Q: A tryptophan sits on a loop at this site, near a cluster of arginines. What protein is it part of?

A: A histidine phosphatase family protein from Acidobacteriota, possibly just one domain. The binder is an 80-residue helical miniprotein. All structures and effects on binding here come from computation, not experiment.

Q: Take this target sequence: MKRLLLMRHAKSSWGDGSLADFDRPLNERGLKAAPLVGRFMRKQKLRPDLILCSPAERARQTVSLVVEAAGLGVPLRYDERIYEATSARLVEVVSQIEEDAGEAMLVGHNPGLEVLLERLTGESRRMPTAALARVALDVEKWSKVHDGAGRVELFVKPRELTVA

And this starting binder: MTEEDEKLFARFVYFPYYNGDKLTREEKEKAFKKYRKVLKKFYEIYKKEKNDPDPDPEDAIEYMFKRLSAKVFEEALKNR

Predicted complex (target, then binder):
């Protein structure tokens, strides 16, 4: 059995609209939400063996805050294929994860991430910014991941994690 | 989104959010620059309709994409 943590980047800023989409940073609410998810991961002992993240600024900021708050010391890799990817591209990324990883985390974007969750589990779920899903995949190898292979073990949204 | 909805949208706007695999990063950047004023208008509409002063731009674009795709599809049916 493999496990996949899926996280949509935290809420990002439009700014003045002059920045390239790749360079849009988190807004104030996103900066507050990402650490909450990280602390939740720490409390729940959610510790992936590696993290794959979109190289877009909003995803980089999200994963940096999450890793810090969760106290994670695991490999973090930026993968261009995740940036604004469709679910089909994301399945390719997941299928190529090192087989010695039992649990991996993917930080990416909608709509691809939301559709990926639906493809893997058969369940349609809205993934707002900073949502975290844990998917248990009934496969022995990442290379065998397919539609319908998984189920949602855990799903949280940042508003459920407010209040200190 | 269906494959047909994506094809109808492609006649309207190059949107990296729904064509990400088909575009290079440079092509995505050119599309965002080309449609910057339209995307800002989508963002302002979404802010008002959802009563959210600072939504994620991705949500605003997705919302407006779905509305425009449905309208384009309806108009295509009228022309048959």
């Amino acid at each position: 059995m493999k496990r996949l943590l899926l996280m949509r980047h935290a809420k990002s800023s439009w700014g003045d609209g002059s920045l390239a989409d790749f360079d849009r940073p988190l807004n104030e609410r996103g900066l507050k939400a990402a650490p909450l998810v990280g602390r939740f991961m720490r409390k729940q002992k959610l510790r992936p063996d590696l993290i794959l993240c979109s190289p877009a600024e909003r995803a980089r900021q999200t994963v940096s805050l999450v890793v810090e708050a969760a106290g994670l010391g695991v490999p973090l890799r930026y993968d261009e294929r995740i940036y604004e990817a469709t679910s089909a591209r994301l399945v390719e990324v997941v299928s190529q994860i090192e087989e010695d990883a039992g649990e991996a985390m993917l930080v990416g974007h909608n709509p691809g991430l939301e559709v990926l969750l639906e493809r893997l589990t058969g369940e349609s779920r809205r993934m707002p910014t900073a949502a975290l899903a844990r998917v248990a995949l009934d496969v022995e190898k990442w290379s065998k991941v397919h539609d319908g292979a998984g189920r949602v073990e855990l799903f949280v949204k940042p508003r459920e994690l407010t209040v200190a | 989104m269906t494959e047909e909805d994506e094809k109808l949208f492609a006649r309207f706007v190059y949107f990296p959010y729904y064509n990400g695999d088909k575009l290079t990063r440079e092509e995505k950047e050119k599309a965002f620059k080309k449609y910057r004023k339209v995307l800002k208008k989508f963002y302002e509409i979404y802010k008002k309709e959802k009563n959210d002063p600072d939504p994620d731009p991705e949500d605003a674009i997705e919302y407006m994409f779905k509305r425009l795709s449905a309208k384009v599809f309806e108009e295509a049916l009228k022309n048959r």

What happens to binding with isoleucine in place of the binder's Pro16, glutamate in place of Lys30 and arginine in place of Lys40? Pro16 grazes target Glu84, Lys30 has no steady partner, and Lys40 grazes target Trp14.

A: Predicted binding improves greatly, and all three changes carry forward. Arg40, on the second helix, lies against target Trp14 and hydrogen-bonds to the Gly15 backbone. Ile16 and Glu30 add no contacts, so arginine's flat, charged tip is a plausible contributor, though no change is isolated.

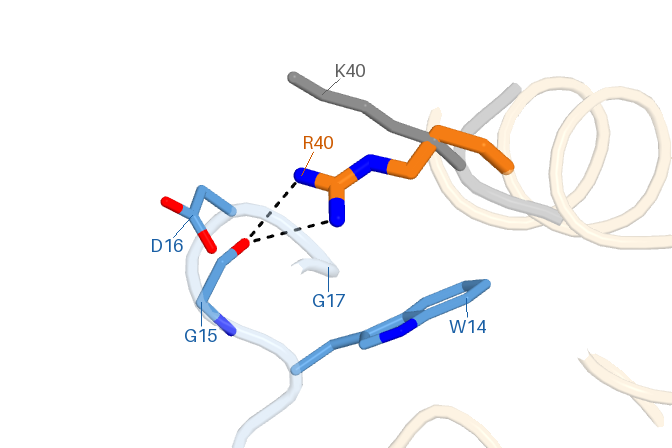
Arginine (new, orange) in place of Lys40 (old, gray), with target Trp14, Gly15, Asp16 and Gly17 in blue. In every panel, a dashed line is a polar contact in that particular model; the text follows the consensus of the predictions, so the two can differ.

Q: Which way would proline in place of Asp54 and asparagine in place of Glu58 move binding? Asp54, in a loop, bonds to target Ser13, Asn27 and Arg29. Glu58, on the third helix, pairs with target Arg8 and bonds to Asn110.

A: Sharply downward, in the prediction. Pro54 only brushes target Lys11 and Asn27, while Asn58 turns to target Arg24 and Glu84. Losing a charge suited to this arginine-rich pocket probably hurts, as may proline's lack of a backbone NH.

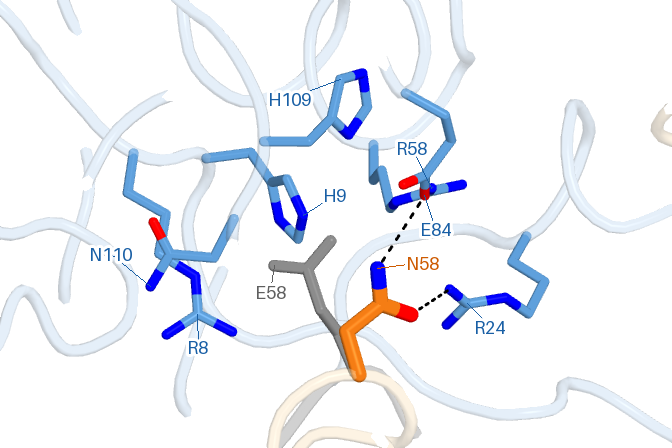
Asparagine in place of Glu58, with target Arg8, Arg24, Glu84 and Asn110.

Q: How does a mutant with glutamine in place of Arg40 and histidine in place of Asp56 compare with the best design so far? Arg40 holds target Trp14 and Gly15; Asp56 pairs with target Arg8 and bonds to Ser12.

A: It is predicted to bind worse. Gln40 hardly reaches the tryptophan. His56 keeps a bond to the target's Ser12 backbone but loses the salt bridge. Either loss could be responsible.

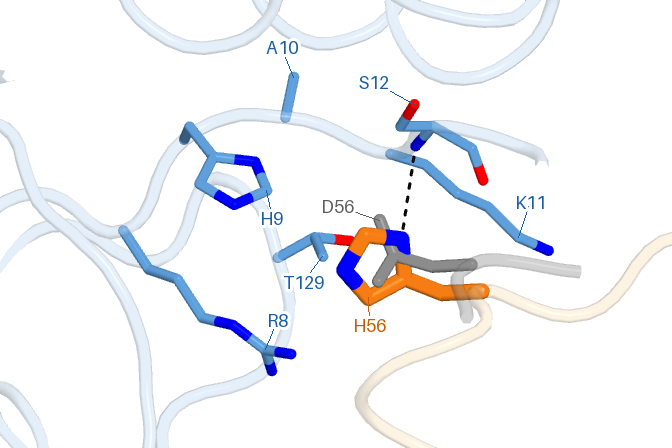
Histidine in place of Asp56, with target Arg8, Lys11, Ser12 and Thr129.

Q: What is the impact of asparagine in place of Glu62 and arginine in place of Lys66? Glu62 pairs with target Arg8 and Arg126 but sits near Glu114; Lys66 is near target Arg126.

A: Positive, the prediction says, and both changes join the best design so far. Asn62 only skims target Asn110 and Pro111, while Arg66 rests against target Arg126 despite their like charges. Relief of repulsion from target Glu114, or the arginine packing, may outweigh the lost salt bridges.

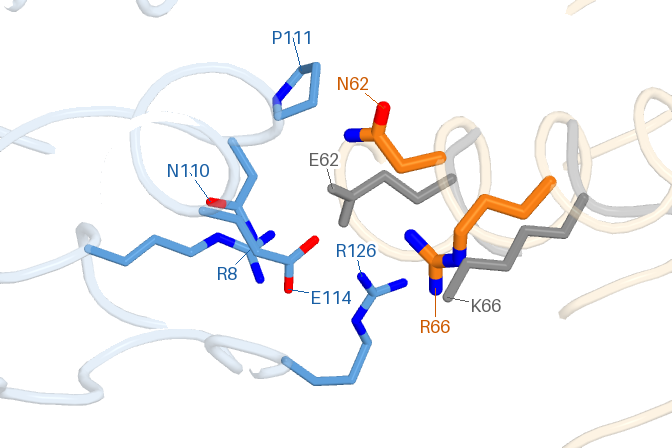
Asparagine in place of Glu62 and arginine in place of Lys66, with target Arg8, Glu114 and Arg126.

Q: What happens with glycine in place of Phe32, aspartate in place of Glu58 and serine in place of Asn62? Phe32 rests on target Asp21, Glu58 engages target Arg8, His9 and Asn110, and Asn62 makes only light contact.

A: Predicted binding gets much weaker. Gly32 and Ser62 have no steady partners, and Asp58 switches to target Arg24 and Arg58. The shorter acid may not reach the original partners as well, and glycine may loosen the second helix.

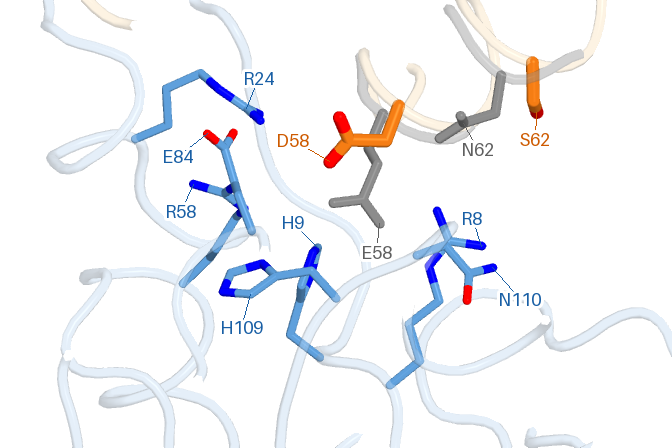
Aspartate in place of Glu58 and serine in place of Asn62, with target Arg8, Arg24, Arg58 and Asn110.

Q: Where would lysine in place of Glu3, tyrosine in place of Phe42 and arginine in place of Phe65 take binding? None of the three touches the target steadily.

A: Downward, as modelled. Arg65 grazes target Pro111, and binder Tyr18 loses its packing on that proline. The contacts explain little beyond that.

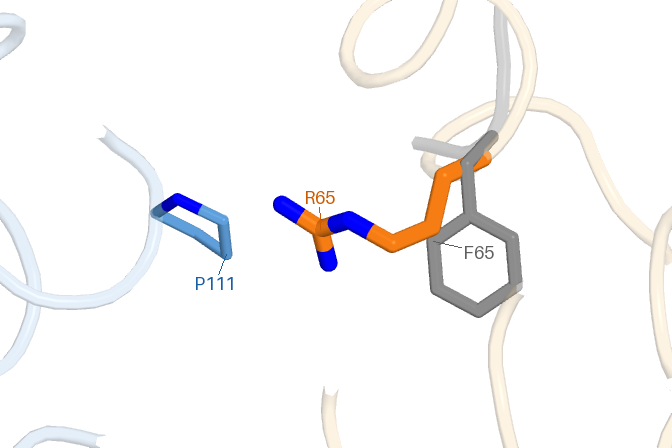
Arginine in place of Phe65, with target Pro111.

Q: How does the binder compare after phenylalanine in place of Tyr43, glutamate in place of Asp54 and valine in place of Pro55? Tyr43 lies on target Trp14, Asp54's backbone bonds to target Asn27 and Arg29, and Pro55 brushes target Ser12 and Arg29.

A: It is expected to bind far worse. Phe43 keeps the tryptophan contact, and Val55 touches little. Glu54 gains a salt bridge to target Arg29 but loses the backbone bonds, suggesting that loop shape matters more than an extra charge pair.

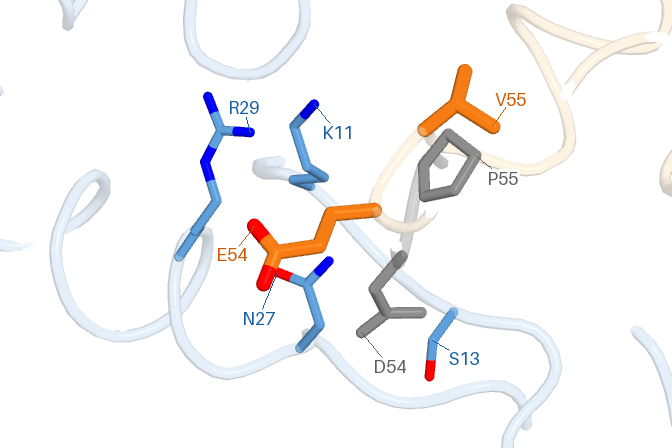
Glutamate in place of Asp54 and valine in place of Pro55, with target Lys11, Asn27 and Arg29.

Q: How would you describe tyrosine in place of Leu39, proline in place of Asp59 and histidine in place of Asn62? Leu39 meets target Trp14, Asp59 pairs with target Arg8, and Asn62 skims target Asn110 and Pro111.

A: Strongly negative, by prediction. No reliable bound arrangement emerges, so the new contacts are unknown. Proline removes an acid and might distort the third helix.

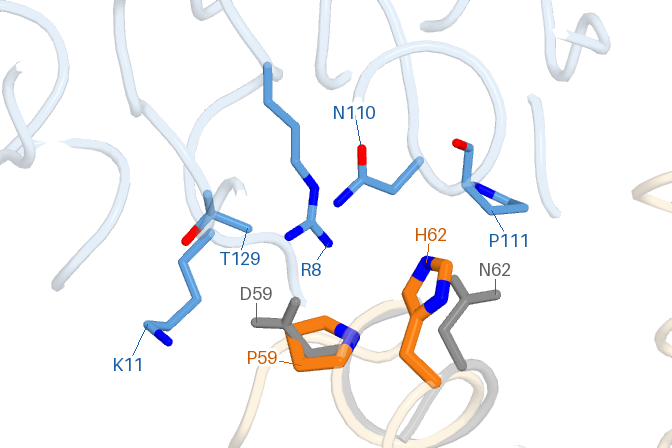
Proline in place of Asp59 and histidine in place of Asn62, laid onto the earlier design's pose, with target Arg8, Asn110 and Pro111.

Q: What happens with tyrosine in place of Arg40 and lysine in place of Arg66? Arg40 holds target Trp14 and Gly15, and Arg66 rests on target Arg126.

A: Predicted binding weakens. Tyr40 keeps both contacts and adds target Asp16 and Gly17, whereas Lys66 loses the packing but remains near a like charge. That loss, or the missing positive charge near target Asp16, could explain it.

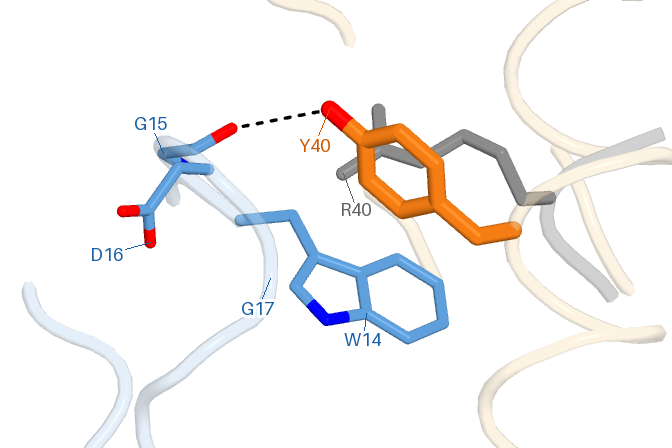
Tyrosine in place of Arg40, with target Trp14, Gly15, Asp16 and Gly17.

Q: Which way would isoleucine in place of Leu39, methionine in place of Arg40 and glutamate in place of Pro55 move binding? The first two lie on target Trp14; Pro55 brushes target Ser12 and Arg29.

A: Far downward, in the model. Ile39 and Met40 still meet the tryptophan, and Glu55 pairs with target Arg126. But the binder shifts, losing bonds to the target's Gly15 and Thr86 backbones. The new salt bridge may come at the expense of overall fit.

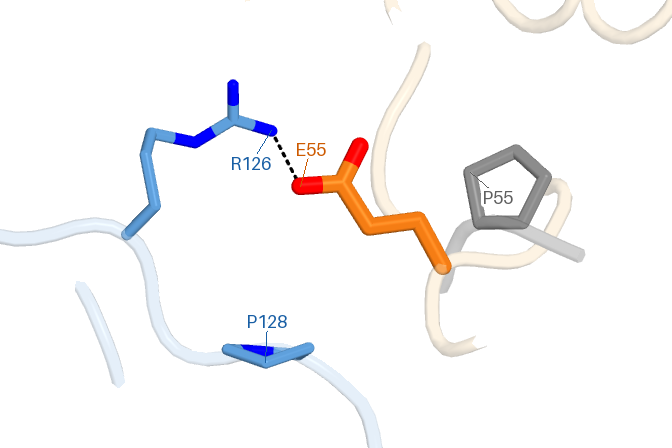
Glutamate in place of Pro55, with the old binder laid onto the new pose, beside target Arg126 and Pro128.

Q: How does a mutant with tyrosine in place of Phe32 and arginine in place of Phe65 compare? Phe32 rests on target Asp21; Phe65 has no steady partner.

A: It is predicted to bind comparably, and neither change is kept. Tyr32 retains the packing and adds a hydrogen bond to target Glu84, while Arg65 again grazes target Pro111 and binder Tyr18 loses that contact. Gain and loss may cancel.

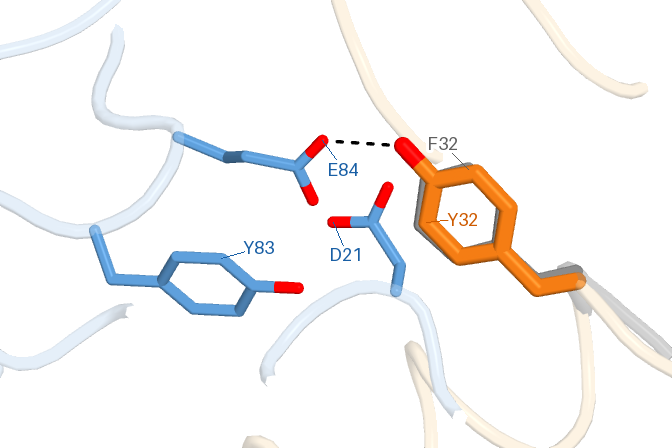
Tyrosine in place of Phe32, with target Asp21, Tyr83 and Glu84.

Q: What is the impact of leucine in place of the binder's Asp21, glutamine in place of Arg25 and glutamine in place of Pro55? Asp21 bonds to target Thr86 and Arg89, Arg25 pairs with target Glu80 and lies on Phe22 and Tyr83, and Pro55 touches little.

A: Very negative, the prediction suggests, with no dependable placement on the target. Leucine's side chain cannot hydrogen-bond and glutamine cannot form a salt bridge, so this edge may lose its anchors.

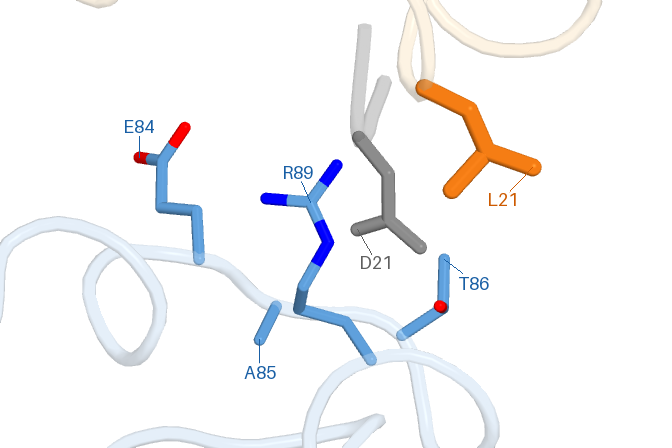
Leucine in place of binder Asp21, with target Glu84, Ala85, Thr86 and Arg89.

Q: What happens with aspartate in place of Tyr17, glutamate in place of Arg36 and tyrosine in place of Pro57? Tyr17 covers target Pro111, Arg36 bonds to the target's Gly17 backbone, and Pro57 nestles against target Ser13, Trp14 and Arg24.

A: Computed binding drops steeply. Asp17 leaves the proline, Glu36 loses the backbone bond, and Tyr57 keeps only target Trp14 and Arg24. Its bulk may disturb the neighboring binder loop, which also loses bonds.

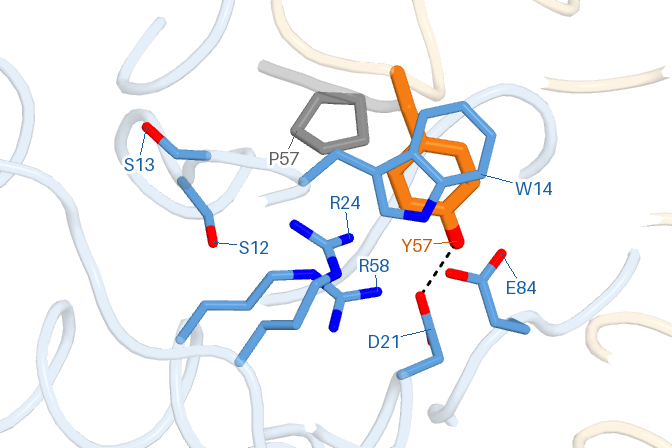
Tyrosine in place of Pro57, with target Ser13, Trp14 and Arg24.

Q: Where would serine in place of Arg40, alanine in place of Asp54 and aspartate in place of Glu58 take binding? The originals engage target Trp14 and Gly15, Asn27 and Arg29, and Arg8, His9 and Asn110, respectively.

A: Steeply downward, as predicted. Ser40 scarcely reaches the tryptophan, while Ala54 keeps its backbone bonds. Asp58 again trades target Arg8 and Asn110 for Arg24 and Arg58, hinting that length matters as well as charge.

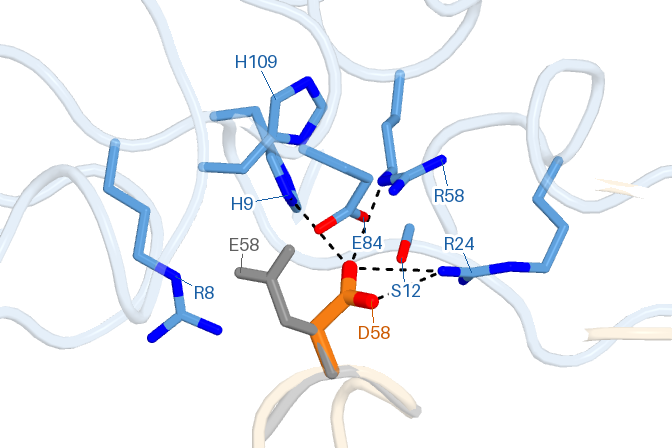
Aspartate in place of Glu58, with target Arg8, His9, Arg24 and Arg58.

Q: How does the binder compare with asparagine in place of Tyr18, arginine in place of Phe32 and leucine in place of Arg40? The originals rest on target Pro111, Asp21 and Trp14, respectively.

A: It is modelled to bind worse. Arg32 forms salt bridges with target Asp21 and Glu84, but Asn18 loses contact and Leu40 only grazes the tryptophan. Those losses probably outweigh the new pairs.

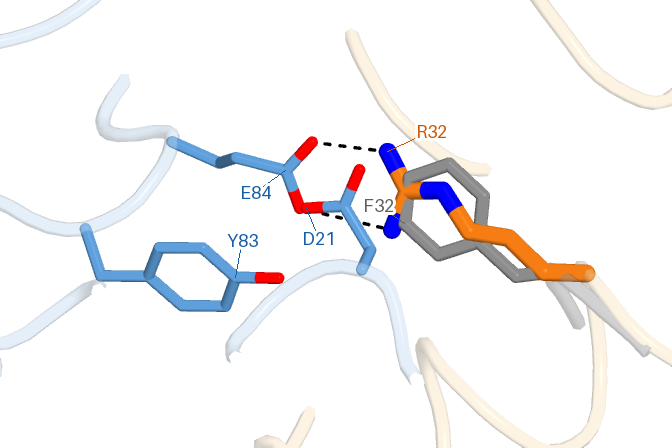
Arginine in place of Phe32, with target Asp21, Tyr83 and Glu84.

Q: How would you describe glutamine in place of the binder's Asp21, asparagine in place of Arg25 and methionine in place of Phe32? The originals engage target Thr86 and Arg89, Phe22, Glu80 and Tyr83, and Asp21, respectively.

A: Strongly negative, in the prediction. Gln21 keeps only its backbone bond to target Arg89. Asn25 still reaches target Glu80 and Tyr83 but loses the salt bridge and Phe22, while Met32 preserves its packing. Neutral amides appear to be poor substitutes for these charges.

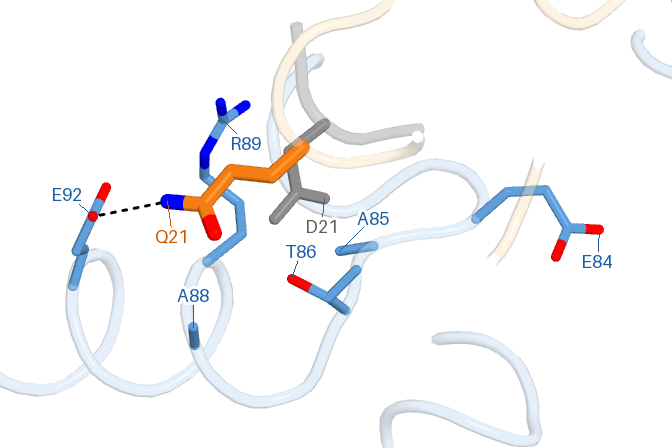
Glutamine in place of binder Asp21, with target Thr86 and Arg89.

Q: Which design is best overall?

A: The one with Ile16, Glu30, Arg40, Asn62 and Arg66, predicted to bind far better than the start: MTEEDEKLFARFVYFIYYNGDKLTREEKEEAFKKYRKVLRKFYEIYKKEKNDPDPDPEDAINYMFRRLSAKVFEEALKNR

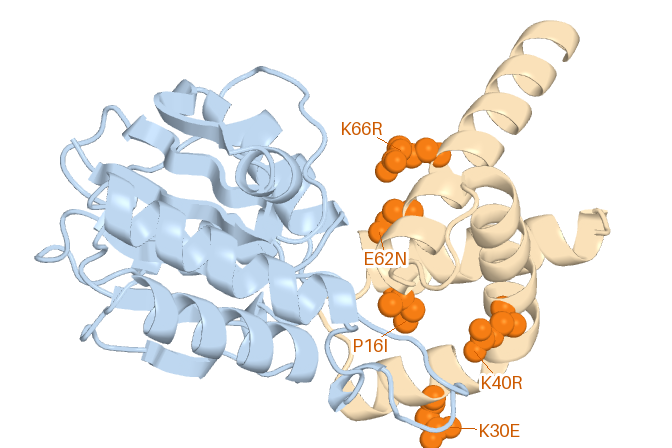
The final complex, with the target pale blue, the binder pale orange and the side chains that differ from the start as orange spheres.

Q: What does this target want from a binder?

A: The predictions favor acids at binder Asp56, Glu58 and Asp59 facing target Arg8, with glutamate's reach at 58, and a loop that retains Asp54, Pro55 and Pro57. They favor enclosing target Trp14 with Leu39, Tyr43 and Arg40, whose length and hydrogen bonding suit that spot. Binder Asp21 and Arg25 supply charged anchors at target Thr86 and Glu80, Arg36 bonds to the target's backbone, and Tyr17 and Tyr18 cover target Pro111. An aromatic ring suits position 32, and neutral Asn62 with Arg66 suits the region near target Glu114 and Arg126.

They disfavor shortening or neutralizing the anchors, putting proline at 54 or 59, and adding salt bridges at the cost of backbone bonds or packing. Since every mutant combines changes, each single-position preference remains an inference.